The target was phosphate propanoyltransferase from the Parcubacteria group.

Target sequence: MSKIIIEISARHAHLSKADFEAVFGKGAELTMLRRLSQPHSYAANEVVDLKTSKDELKNVRILGPLKDRTQVEISKTDSYYLGIPALTRESGNLDGTPGLTIIGPKGEVKIRSGVILAHRHIHASPADAKKYKVKRGQLVSVKFHGPRGVKFYNVLVRVDKKFSWRMQIDTDEANAAGIDEEHNVGEVIVA

Starting nanobody, numbered sequentially along the chain: EVQLVESGGGLVQAGGSLRLSCAASGFRFSIKDMYWYRQAPGKEREWVAAILPDGRTYYADSVKGRFTISRDNSKNTVYLQMNSLKPEDTAVYYCNVHRGYLHGDGYSYWGQGTQVTVSS

Backbone model:
């Protein structure tokens, strides 16, 4: 039975270079606030606001490095607040998703798609996948013990050489399960 | 309260070695990623190394092959063994842990830092 650290992935944005420059100015560069558990990525010092016709979420963290396509990850709770539909998608699967307006200090950009609820997932390296006997695209369960403990079904396994062994969930999922920074170890159950 | 106390810095000649320590308290050390950063005068703080609870390590390209991060969960301590030191390694070295959400609300905690000076 394999253990995994469960991380709480609060709302954030990945920006394309074009969208980043539209909201921060031509030639602007992301600056690193801190590294993340996935060694290829970092939390940037830069933040944006997310605006819809209904409402606005302020100071949303940008993750670096910049990406080919802008992707905004929110919770279901955020989708109610913003008044937009919330589609569960794996990262990069953005066609047909809603858009919104992204606001930075030097301008704003309206994206036509790219807002998702991130499908709860496990990051695995190829070595992790071999060690823990999971495969890219497999759906597994993860059990969390505790006073509000749950079994998460439909946890998507993502495999890439740059990943470290972690599960990521959103804030709604964490609150439902009572997961926090002191109580965040789950058990992976492979059918 | 989270506390991080770095030690082991000092003056060393180029090519020399130092071992930094960071004593941690106020959080569940055994399940947290631990990081070393450094900041040279007039420069932005930069990431140096990371160690995950399972012992996996990652390094910035500028230190790869020369520095080794390790941890002792029984002592709540993280280490940075620095070999083949160069003048450009001169900086204040900081131990770091993050609490709270992965990329949203939460706090990064930093020690007071320990000075490393590499003379040519």
């Amino acid at each position: 039975m394999s253990k995994i650290i469960i991380e709480i992935s609060a709302r954030h944005a990945h920006l394309s270079k074009a969208d980043f420059e539209a909201v921060f100015g031509k030639g602007a560069e992301l600056t690193m606030l801190r590294r993340l558990s996935q060694p290829h990525s970092y939390a940037a010092n830069e933040v944006v606001d997310l605006k819809t016709s209904k409402d606005e979420l302020k100071n949303v963290r940008i993750l670096g490095p910049l990406k080919d396509r802008t992707q905004v990850e929110i919770s279901k709770t955020d989708s109610y607040y913003l008044g937009i539909p919330a589609l569960t998608r794996e990262s990069g699967n953005l066609d047909g998703t809603p858009g919104l307006t992204i606001i930075g200090p030097k301008g704003e950009v309206k994206i036509r798609s790219g807002v998702i609820l991130a499908h709860r997932h496990i990051h695995a390296s190829p070595a992790d996948a071999k060690k823990y006997k999971v495969k890219r695209g497999q759906l597994v369960s993860v059990k969390f013990h505790g006073p509000r403990g749950v079994k998460f079904y439909n946890v998507l396994v993502r495999v890439d050489k740059k990943f470290s062994w972690r599960m990521q969930i959103d804030t709604d999922e964490a609150n439902a399960a009572g997961i926090d920074e002191e109580h965040n170890v789950g058990e992976v159950i492979v059918a | 309260e989270v506390q991080l106390v770095e030690s082991g810095g000092g003056l060393v000649q180029a090519g020399g070695s130092l071992r930094l320590s960071c004593a941690a308290s106020g959080f569940r050390f055994s399940i947290k990623d631990m990081y070393w950063y450094r900041q040279a005068p007039g420069k932005e703080r930069e990431w140096v190394a990371a160690i995950l609870p399972d012992g996996r390590t990652y390094y910035a390209d500028s230190v790869k092959g020369r520095f080794t991060i390790s941890r002792d969960n029984s002592k709540n301590t993280v280490y940075l063994q620095m070999n083949s030191l160069k003048p450009e390694d001169t900086a204040v070295y900081y131990c770091n842990v993050h609490r709270g959400y992965l990329h949203g609300d939460g706090y990064s905690y930093w020690g007071q830092g320990t000075q490393v000076t590499v003379s040519s």

All structures and effects on binding were computed, and none has been tested experimentally.

The first design changed the starting nanobody, the initial reference, by Phe27Trp in CDR1 and Gly100Ala in CDR3. The old residues only grazed target Glu182 and Glu181, respectively. Due to these changes, the predicted interaction was severely undermined. No reliable binding pose emerged, and neither change could be blamed individually.

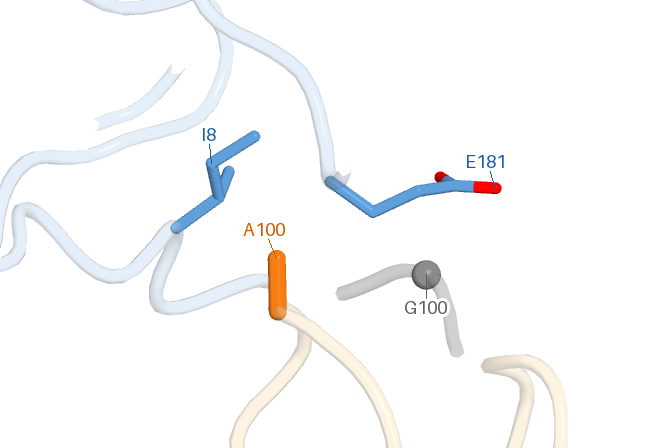
Gly100Ala overlaid on the reference pose near target Ile8 and Glu181, with the old side chain gray, the new one orange and target residues blue. Each close-up shows one of several predicted models, with close polar atoms joined by dashes; a bond that most other predictions lack is treated as absent in the text.

Lys32Tyr replaced a CDR1 lysine that made only glancing contact with target Glu181. Our model estimated that it diminished binding. The tyrosine hydrogen-bonded to target Glu182 and the Glu181 backbone, but these bonds may not have repaid the loss of positive charge beside an acidic patch.

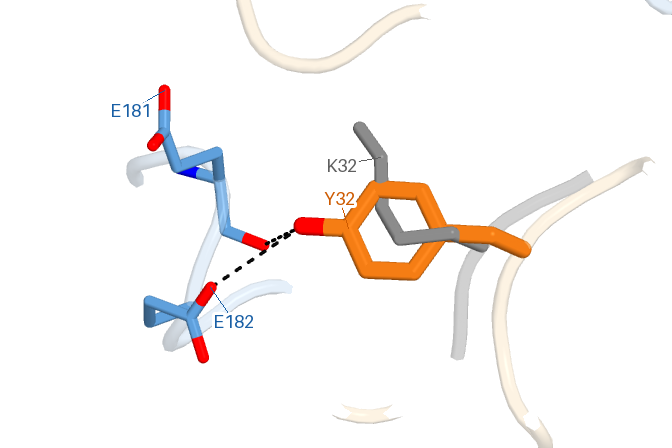
Lys32Tyr with target Glu181 and Glu182.

Arg99Lys altered a CDR3 residue that lay against target Glu181 and formed salt bridges with it and Glu182. If this change were made, binding would probably be about the same. Lysine kept the Glu181 packing and the Glu182 bridge, so the bridge to Glu181 seemed dispensable. The reference stayed.

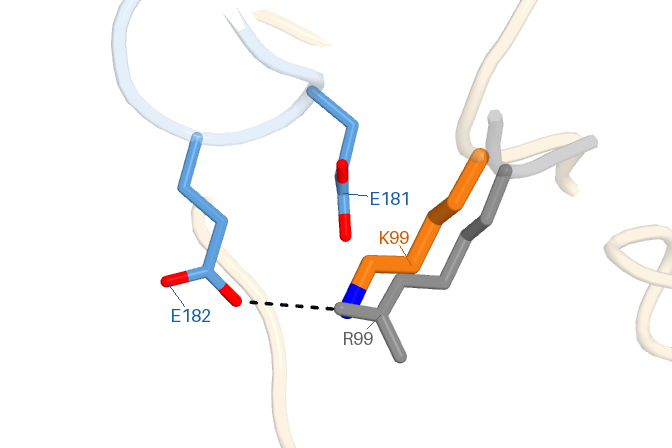
Arg99Lys with target Glu181 and Glu182.

Gly100Phe put an aromatic ring where glycine had skimmed target Glu181. The variant was predicted to bind far less avidly than the reference. It could not be placed on the target with confidence, perhaps because the loop had no room for a side chain here.

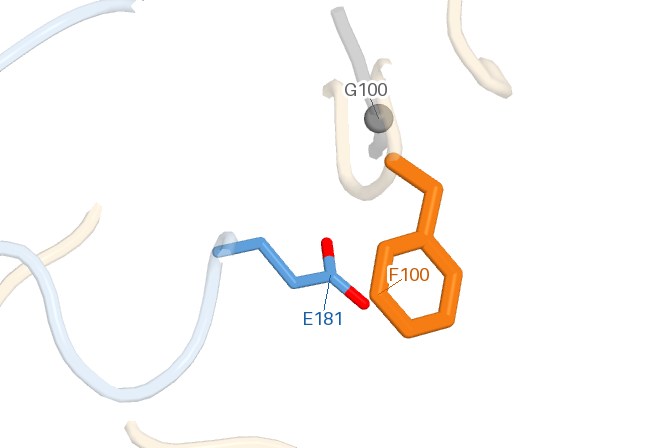
Gly100Phe with target Glu181.

Gly100Thr placed a smaller, polar side chain at the same spot beside target Glu181. Due to this change, the modeled interaction was undermined, and the pose was again uncertain. With alanine, phenylalanine and threonine all unsettling it, the loop probably needed glycine's small size or backbone freedom.

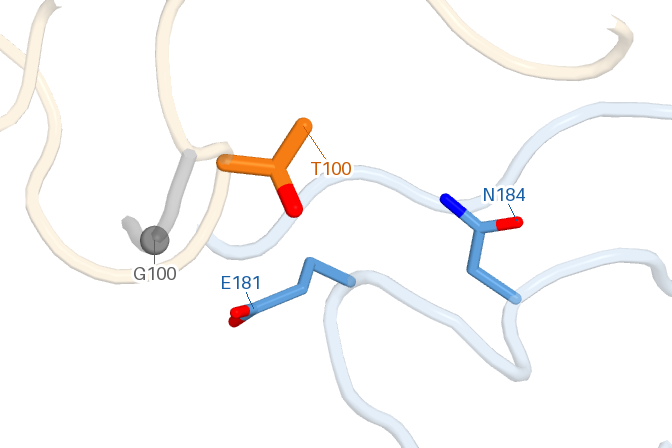
Gly100Thr overlaid on the reference pose near target Glu181 and Asn184.

Arg99Asn removed the charge that paired with target Glu181 and Glu182. Our model estimated that binding was essentially unchanged, and the reference stayed. Asparagine still rested against Glu181 without any salt bridge, suggesting that charge at this position contributed little on balance.

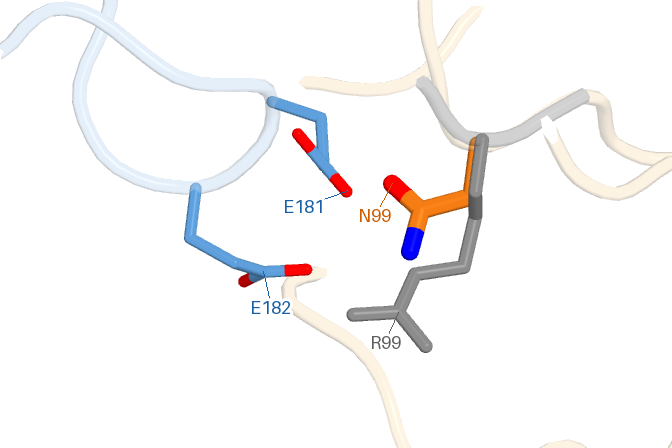
Arg99Asn with target Glu181 and Glu182.

Tyr101Arg exchanged a CDR3 ring that sat against target Ile8, Ala10 and Thr171. If this change were made, binding would probably be improved, so the design became the reference. Arginine covered the same residues, presumably with the hydrocarbon part of its side chain. Binder His103 gained contact with target Arg61, while binder Tyr37 lost contact with target Arg34. These shifts did not clearly explain the gain.

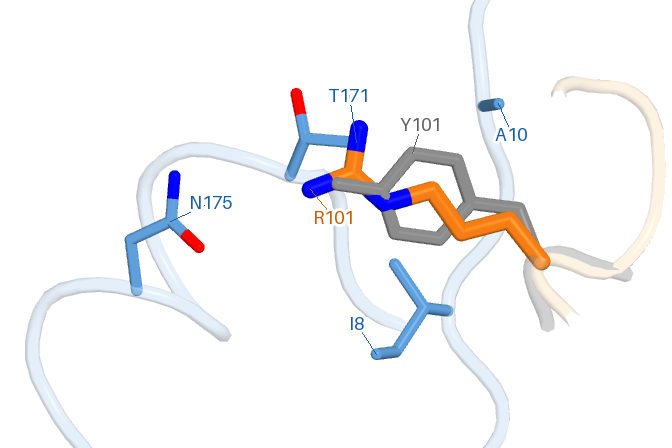
Tyr101Arg with target Ile8, Ala10, Thr171 and Asn175.

Arg56Lys shortened a CDR2 residue that formed a salt bridge with target Asp128 and leaned on Ser164. The variant was predicted to bind less avidly than the reference. Lysine kept the bridge but lost Ser164, so in this setting arginine's broader tip may have fitted better.

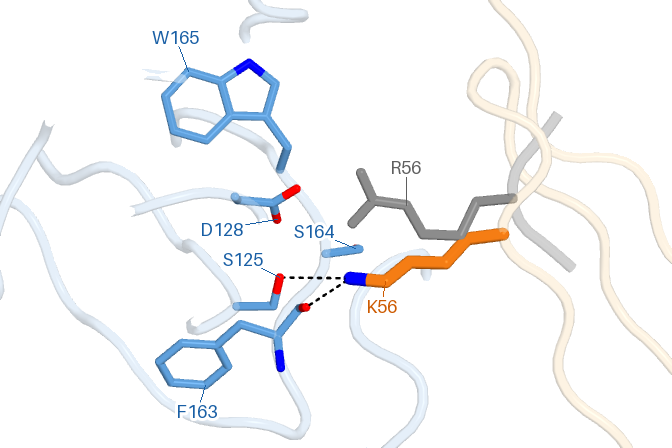
Arg56Lys with target Asp128, Phe163 and Ser164.

The next design combined Tyr35Phe in CDR1 with His98Tyr and Leu102Asn in CDR3. Tyr35 had touched target Arg35, and His98 had packed and hydrogen-bonded with target Arg34. Leu102 had contacted target Glu7 and Ile8, with its backbone bonded to Ile8 and Arg34. Due to these changes, the predicted interaction was reinforced, and all were carried forward.

Phe35 and Tyr98 still lay against their respective arginines. Asn102 hydrogen-bonded to target Glu7 and paired backbone to backbone with Ile8 and Ala10, while binder His103 reached target Leu36. A polar residue may have suited the site beside Glu7, but no change was isolated.

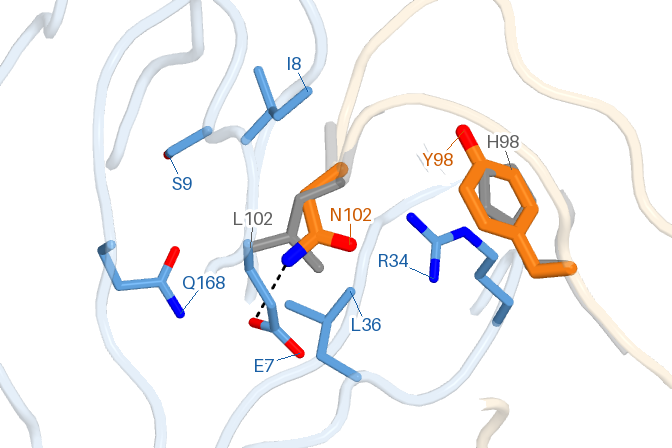
Leu102Asn and His98Tyr with target Glu7, Ile8, Ser9 and Arg34.

His103Tyr enlarged a CDR3 ring that hydrogen-bonded to target Ser9 and nestled among Ser9, His12, Leu36, Arg61 and Leu63. Our model estimated that it boosted binding, making this the reference. Tyrosine kept the same neighbors, though not the hydrogen bond in this model. The larger ring probably filled the partly hydrophobic site more completely.

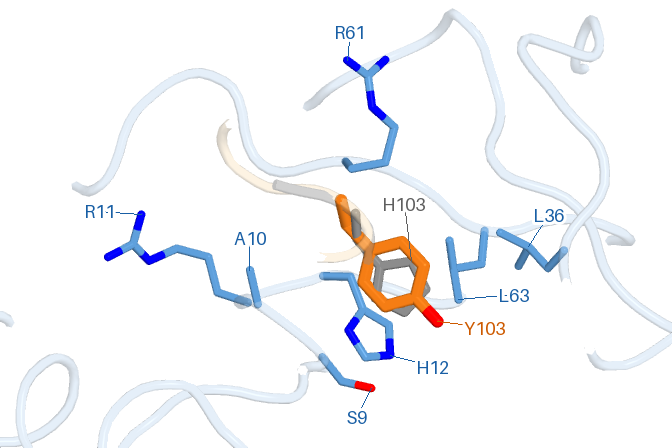
His103Tyr with target Ser9, His12, Leu36, Arg61 and Leu63.

Arg56Lys was then combined with Tyr58Phe, also in CDR2, and Arg99Tyr. Arg56 had engaged target Asp128 and Ser164, Tyr58 had rested on Pro39, and Arg99 had bridged to Glu181 and Glu182. If these changes were made, binding would probably be improved, and the design became the reference.

Lys56 now hydrogen-bonded to the backbone of target Phe163, and Phe58 stayed on Pro39. Tyr99 lay across both glutamates and hydrogen-bonded to Glu182, while binder Lys32 bonded to the Glu181 backbone. Since Arg56Lys alone had been unfavorable, the gain probably came from its companions or the altered context.

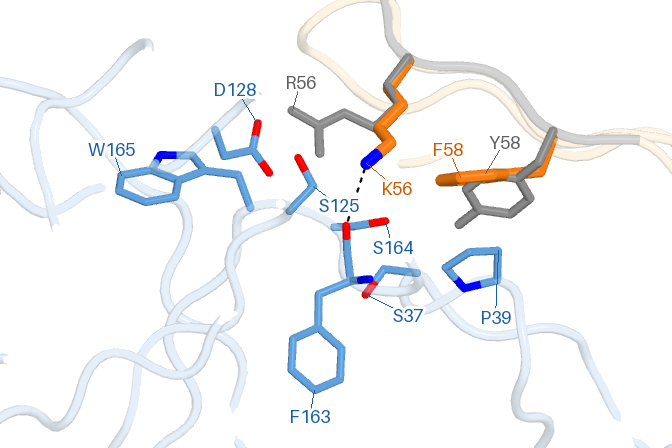
Arg56Lys and Tyr58Phe with target Pro39, Asp128, Phe163 and Ser164.

Phe58Ile and Tyr98Asn removed the rings lying against target Pro39 and Arg34, respectively. The variant was predicted to bind far less avidly than the reference. Both replacements still touched those partners, and Asn98 hydrogen-bonded to the backbone of target Arg35. However, binder Leu52 lost target Ser37, and binder Asn102 lost a hydrogen bond to target Arg34. Broad aromatic faces may have supported this region better, though the changes could not be separated.

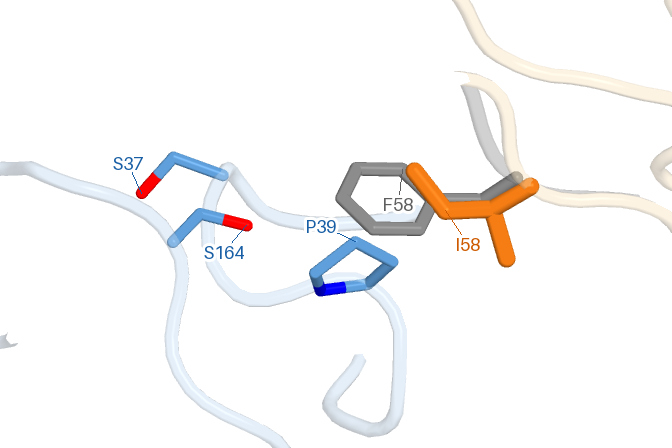
Phe58Ile with target Ser37, Pro39 and Ser164.

Arg28Thr in CDR1 was paired with Tyr107Thr in CDR3. Arg28 had hydrogen-bonded to the backbone of target Glu182, whereas Tyr107 had no persistent target contact. Due to this pair, the modeled interaction was reinforced, and both changes entered the reference.

Thr28 hydrogen-bonded to Glu182, and Thr107 stayed clear of the target. Binder Lys56 gained contact with target Ser164, and binder Phe58 with target Arg35 and Ser37. Meanwhile, binder Lys32 lost its bond to target Glu181, and binder Asn102 its bonds to target Glu7 and Ile8. The nanobody may have settled more closely on its CDR2 side, but which change was responsible was unclear.

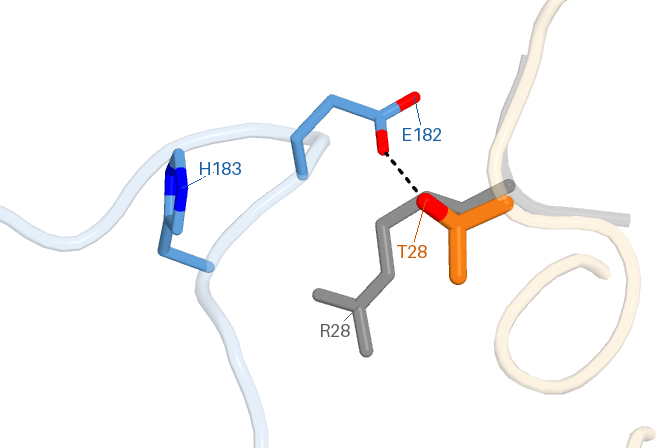
Arg28Thr with target Glu182 and His183.

Asp33Glu in CDR1, Asp54Met in CDR2 and Asn102Ile came next. Asp33 had formed a salt bridge with target Arg166 while lying near the like-charged Glu7. Asp54 had sat near target Asp128, and Asn102 had only brushed target Ala10. Our model estimated that these changes greatly diminished binding. No dependable pose remained to show why, and any relief of repulsion at position 54 was evidently not enough.

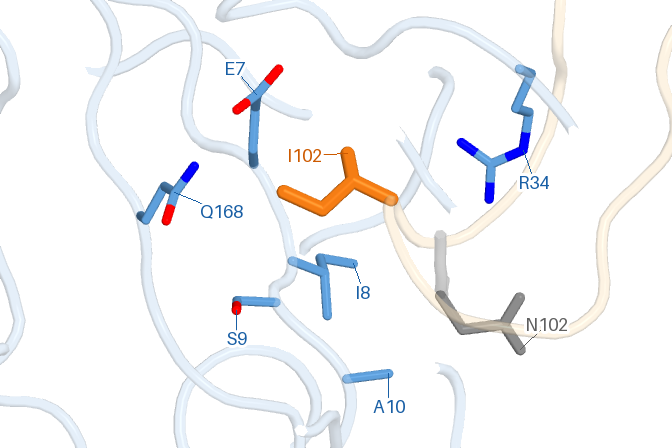
Asn102Ile with target Glu7, Ile8, Ala10 and Arg34.

Phe58Tyr and Tyr103His restored starting residues. Phe58 had contacted target Arg35, Ser37 and Pro39. Tyr103 had lain among target Ser9, His12, Leu36 and Leu63, hydrogen-bonding to Ser9 and, through its own backbone, to Arg34. If these changes were made, binding would probably be badly compromised.

Tyr58 gained a hydrogen bond to target Ser164 but lost Arg35 and Ser37, while His103 lost Leu36 and the Arg34 bond. Binder Asn102 regained its bonds to target Glu7 and Ile8, and binder Arg101 traded a bond to target Asn175 for one to Glu181. The new hydrogen bonds apparently did not make up for the lost packing.

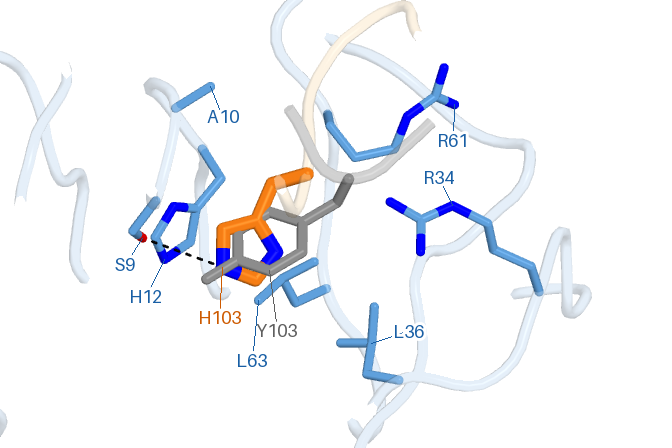
Tyr103His with target Ser9, His12, Arg34, Leu36 and Leu63.

Leu52Ser shrank a CDR2 residue that rested against target Ser37. The variant was predicted to bind less avidly than the reference. Serine only grazed target Ser164 and Arg166, and binder Lys56 and Phe58 lost their contacts with target Ser164, Arg35 and Ser37. Despite some gains at binder positions 33, 35 and 37, leucine's bulk seemed to be needed to seat CDR2.

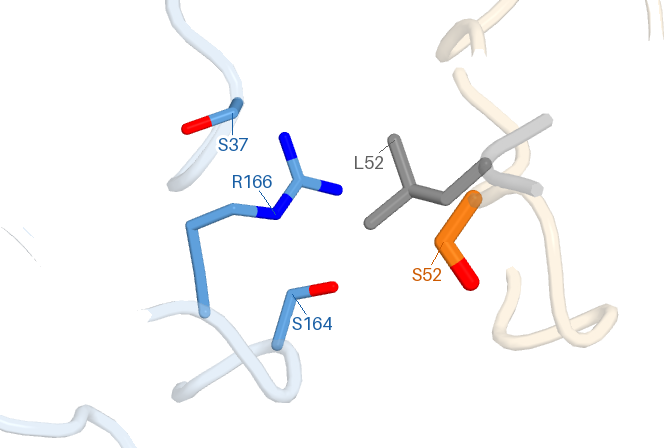
Leu52Ser with target Ser37, Ser164 and Arg166.

Tyr99Leu and Tyr103Thr replaced the ring covering target Glu181 and Glu182 and the ring among target Ser9, His12, Leu36 and Leu63. Due to these changes, the predicted interaction was severely undermined. Leu99 made no lasting contact. Thr103 kept His12 and Leu63 and bonded to the Ala10 backbone, but lost Ser9, Leu36 and Arg34. Salt bridges from binder Lys32 to target Glu182 and from binder Lys56 to target Asp128 apparently could not replace the aromatic contacts.

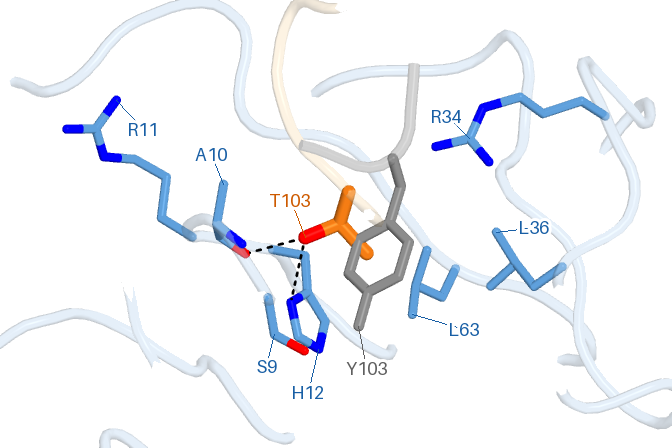
Tyr103Thr with target Ser9, Ala10, His12, Leu36 and Leu63.

Asp33Glu was paired with Tyr103Ile, altering the salt bridge to target Arg166 and the ring between target Ser9 and Leu36. Our model estimated that the pair greatly diminished binding. Glu33 kept the bridge and remained near target Glu7. Ile103 touched only target His12 and Leu63, and binder Leu52 and Phe58 both lost target Ser37. Hydrophobicity alone probably could not substitute for tyrosine's reach, although Asp33Glu may also have contributed.

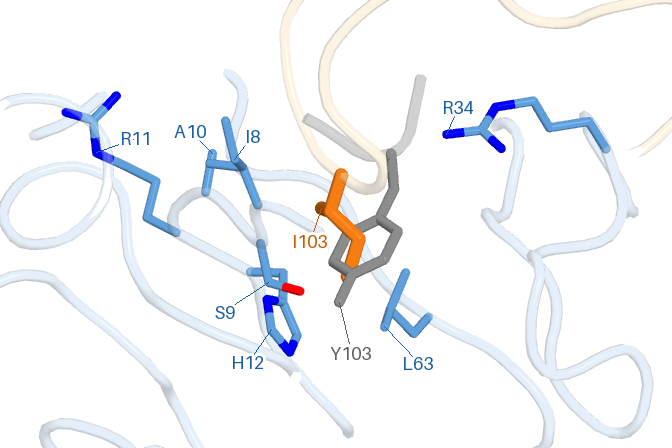
Tyr103Ile with target Ser9, His12, Arg34 and Leu63.

The best design overall was the reference reached with Arg28Thr and Tyr107Thr, which also carried Tyr35Phe, Arg56Lys, Tyr58Phe, His98Tyr, Arg99Tyr, Tyr101Arg, Leu102Asn and His103Tyr. It had a confidently modeled interface and was predicted to bind far better than the starting nanobody.

Final sequence: EVQLVESGGGLVQAGGSLRLSCAASGFTFSIKDMFWYRQAPGKEREWVAAILPDGKTFYADSVKGRFTISRDNSKNTVYLQMNSLKPEDTAVYYCNVYYGRNYGDGTSYWGQGTQVTVSS

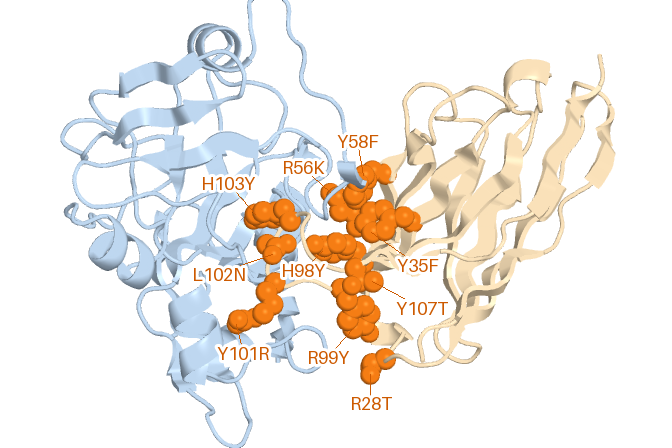
The final complex, with the target pale blue, the binder pale orange and side chains that differ from the start as orange spheres.

Against this target, the predictions favored a CDR3 with tyrosine at 103, filling the site lined by target Ser9, His12, Leu36 and Leu63. They also favored arginine at 101, beside target Ile8 and Asn175, and glycine at 100, whose backbone bonded to target Glu181. Position 99 needed no positive charge, and tyrosine there suited the target glutamates as part of a combined change.

Along the target stretch from Arg34 to Pro39, the predictions favored leucine at binder position 52 and, on evidence from combined changes only, aromatic rings at 35, 58 and 98. Polar contacts completed the interface, with binder Thr28 meeting target Glu182, Asp33 meeting Arg166, Lys56 meeting the Phe163 backbone and Asp105 meeting Arg61.

The predictions argued against adding a side chain at 100, shrinking Leu52 or exchanging Lys32 for tyrosine. Designs with a smaller residue at 103 or glutamate at 33 also fared poorly, though always alongside other changes. Extra hydrogen bonds and salt bridges repeatedly failed to improve predicted binding when close packing was given up.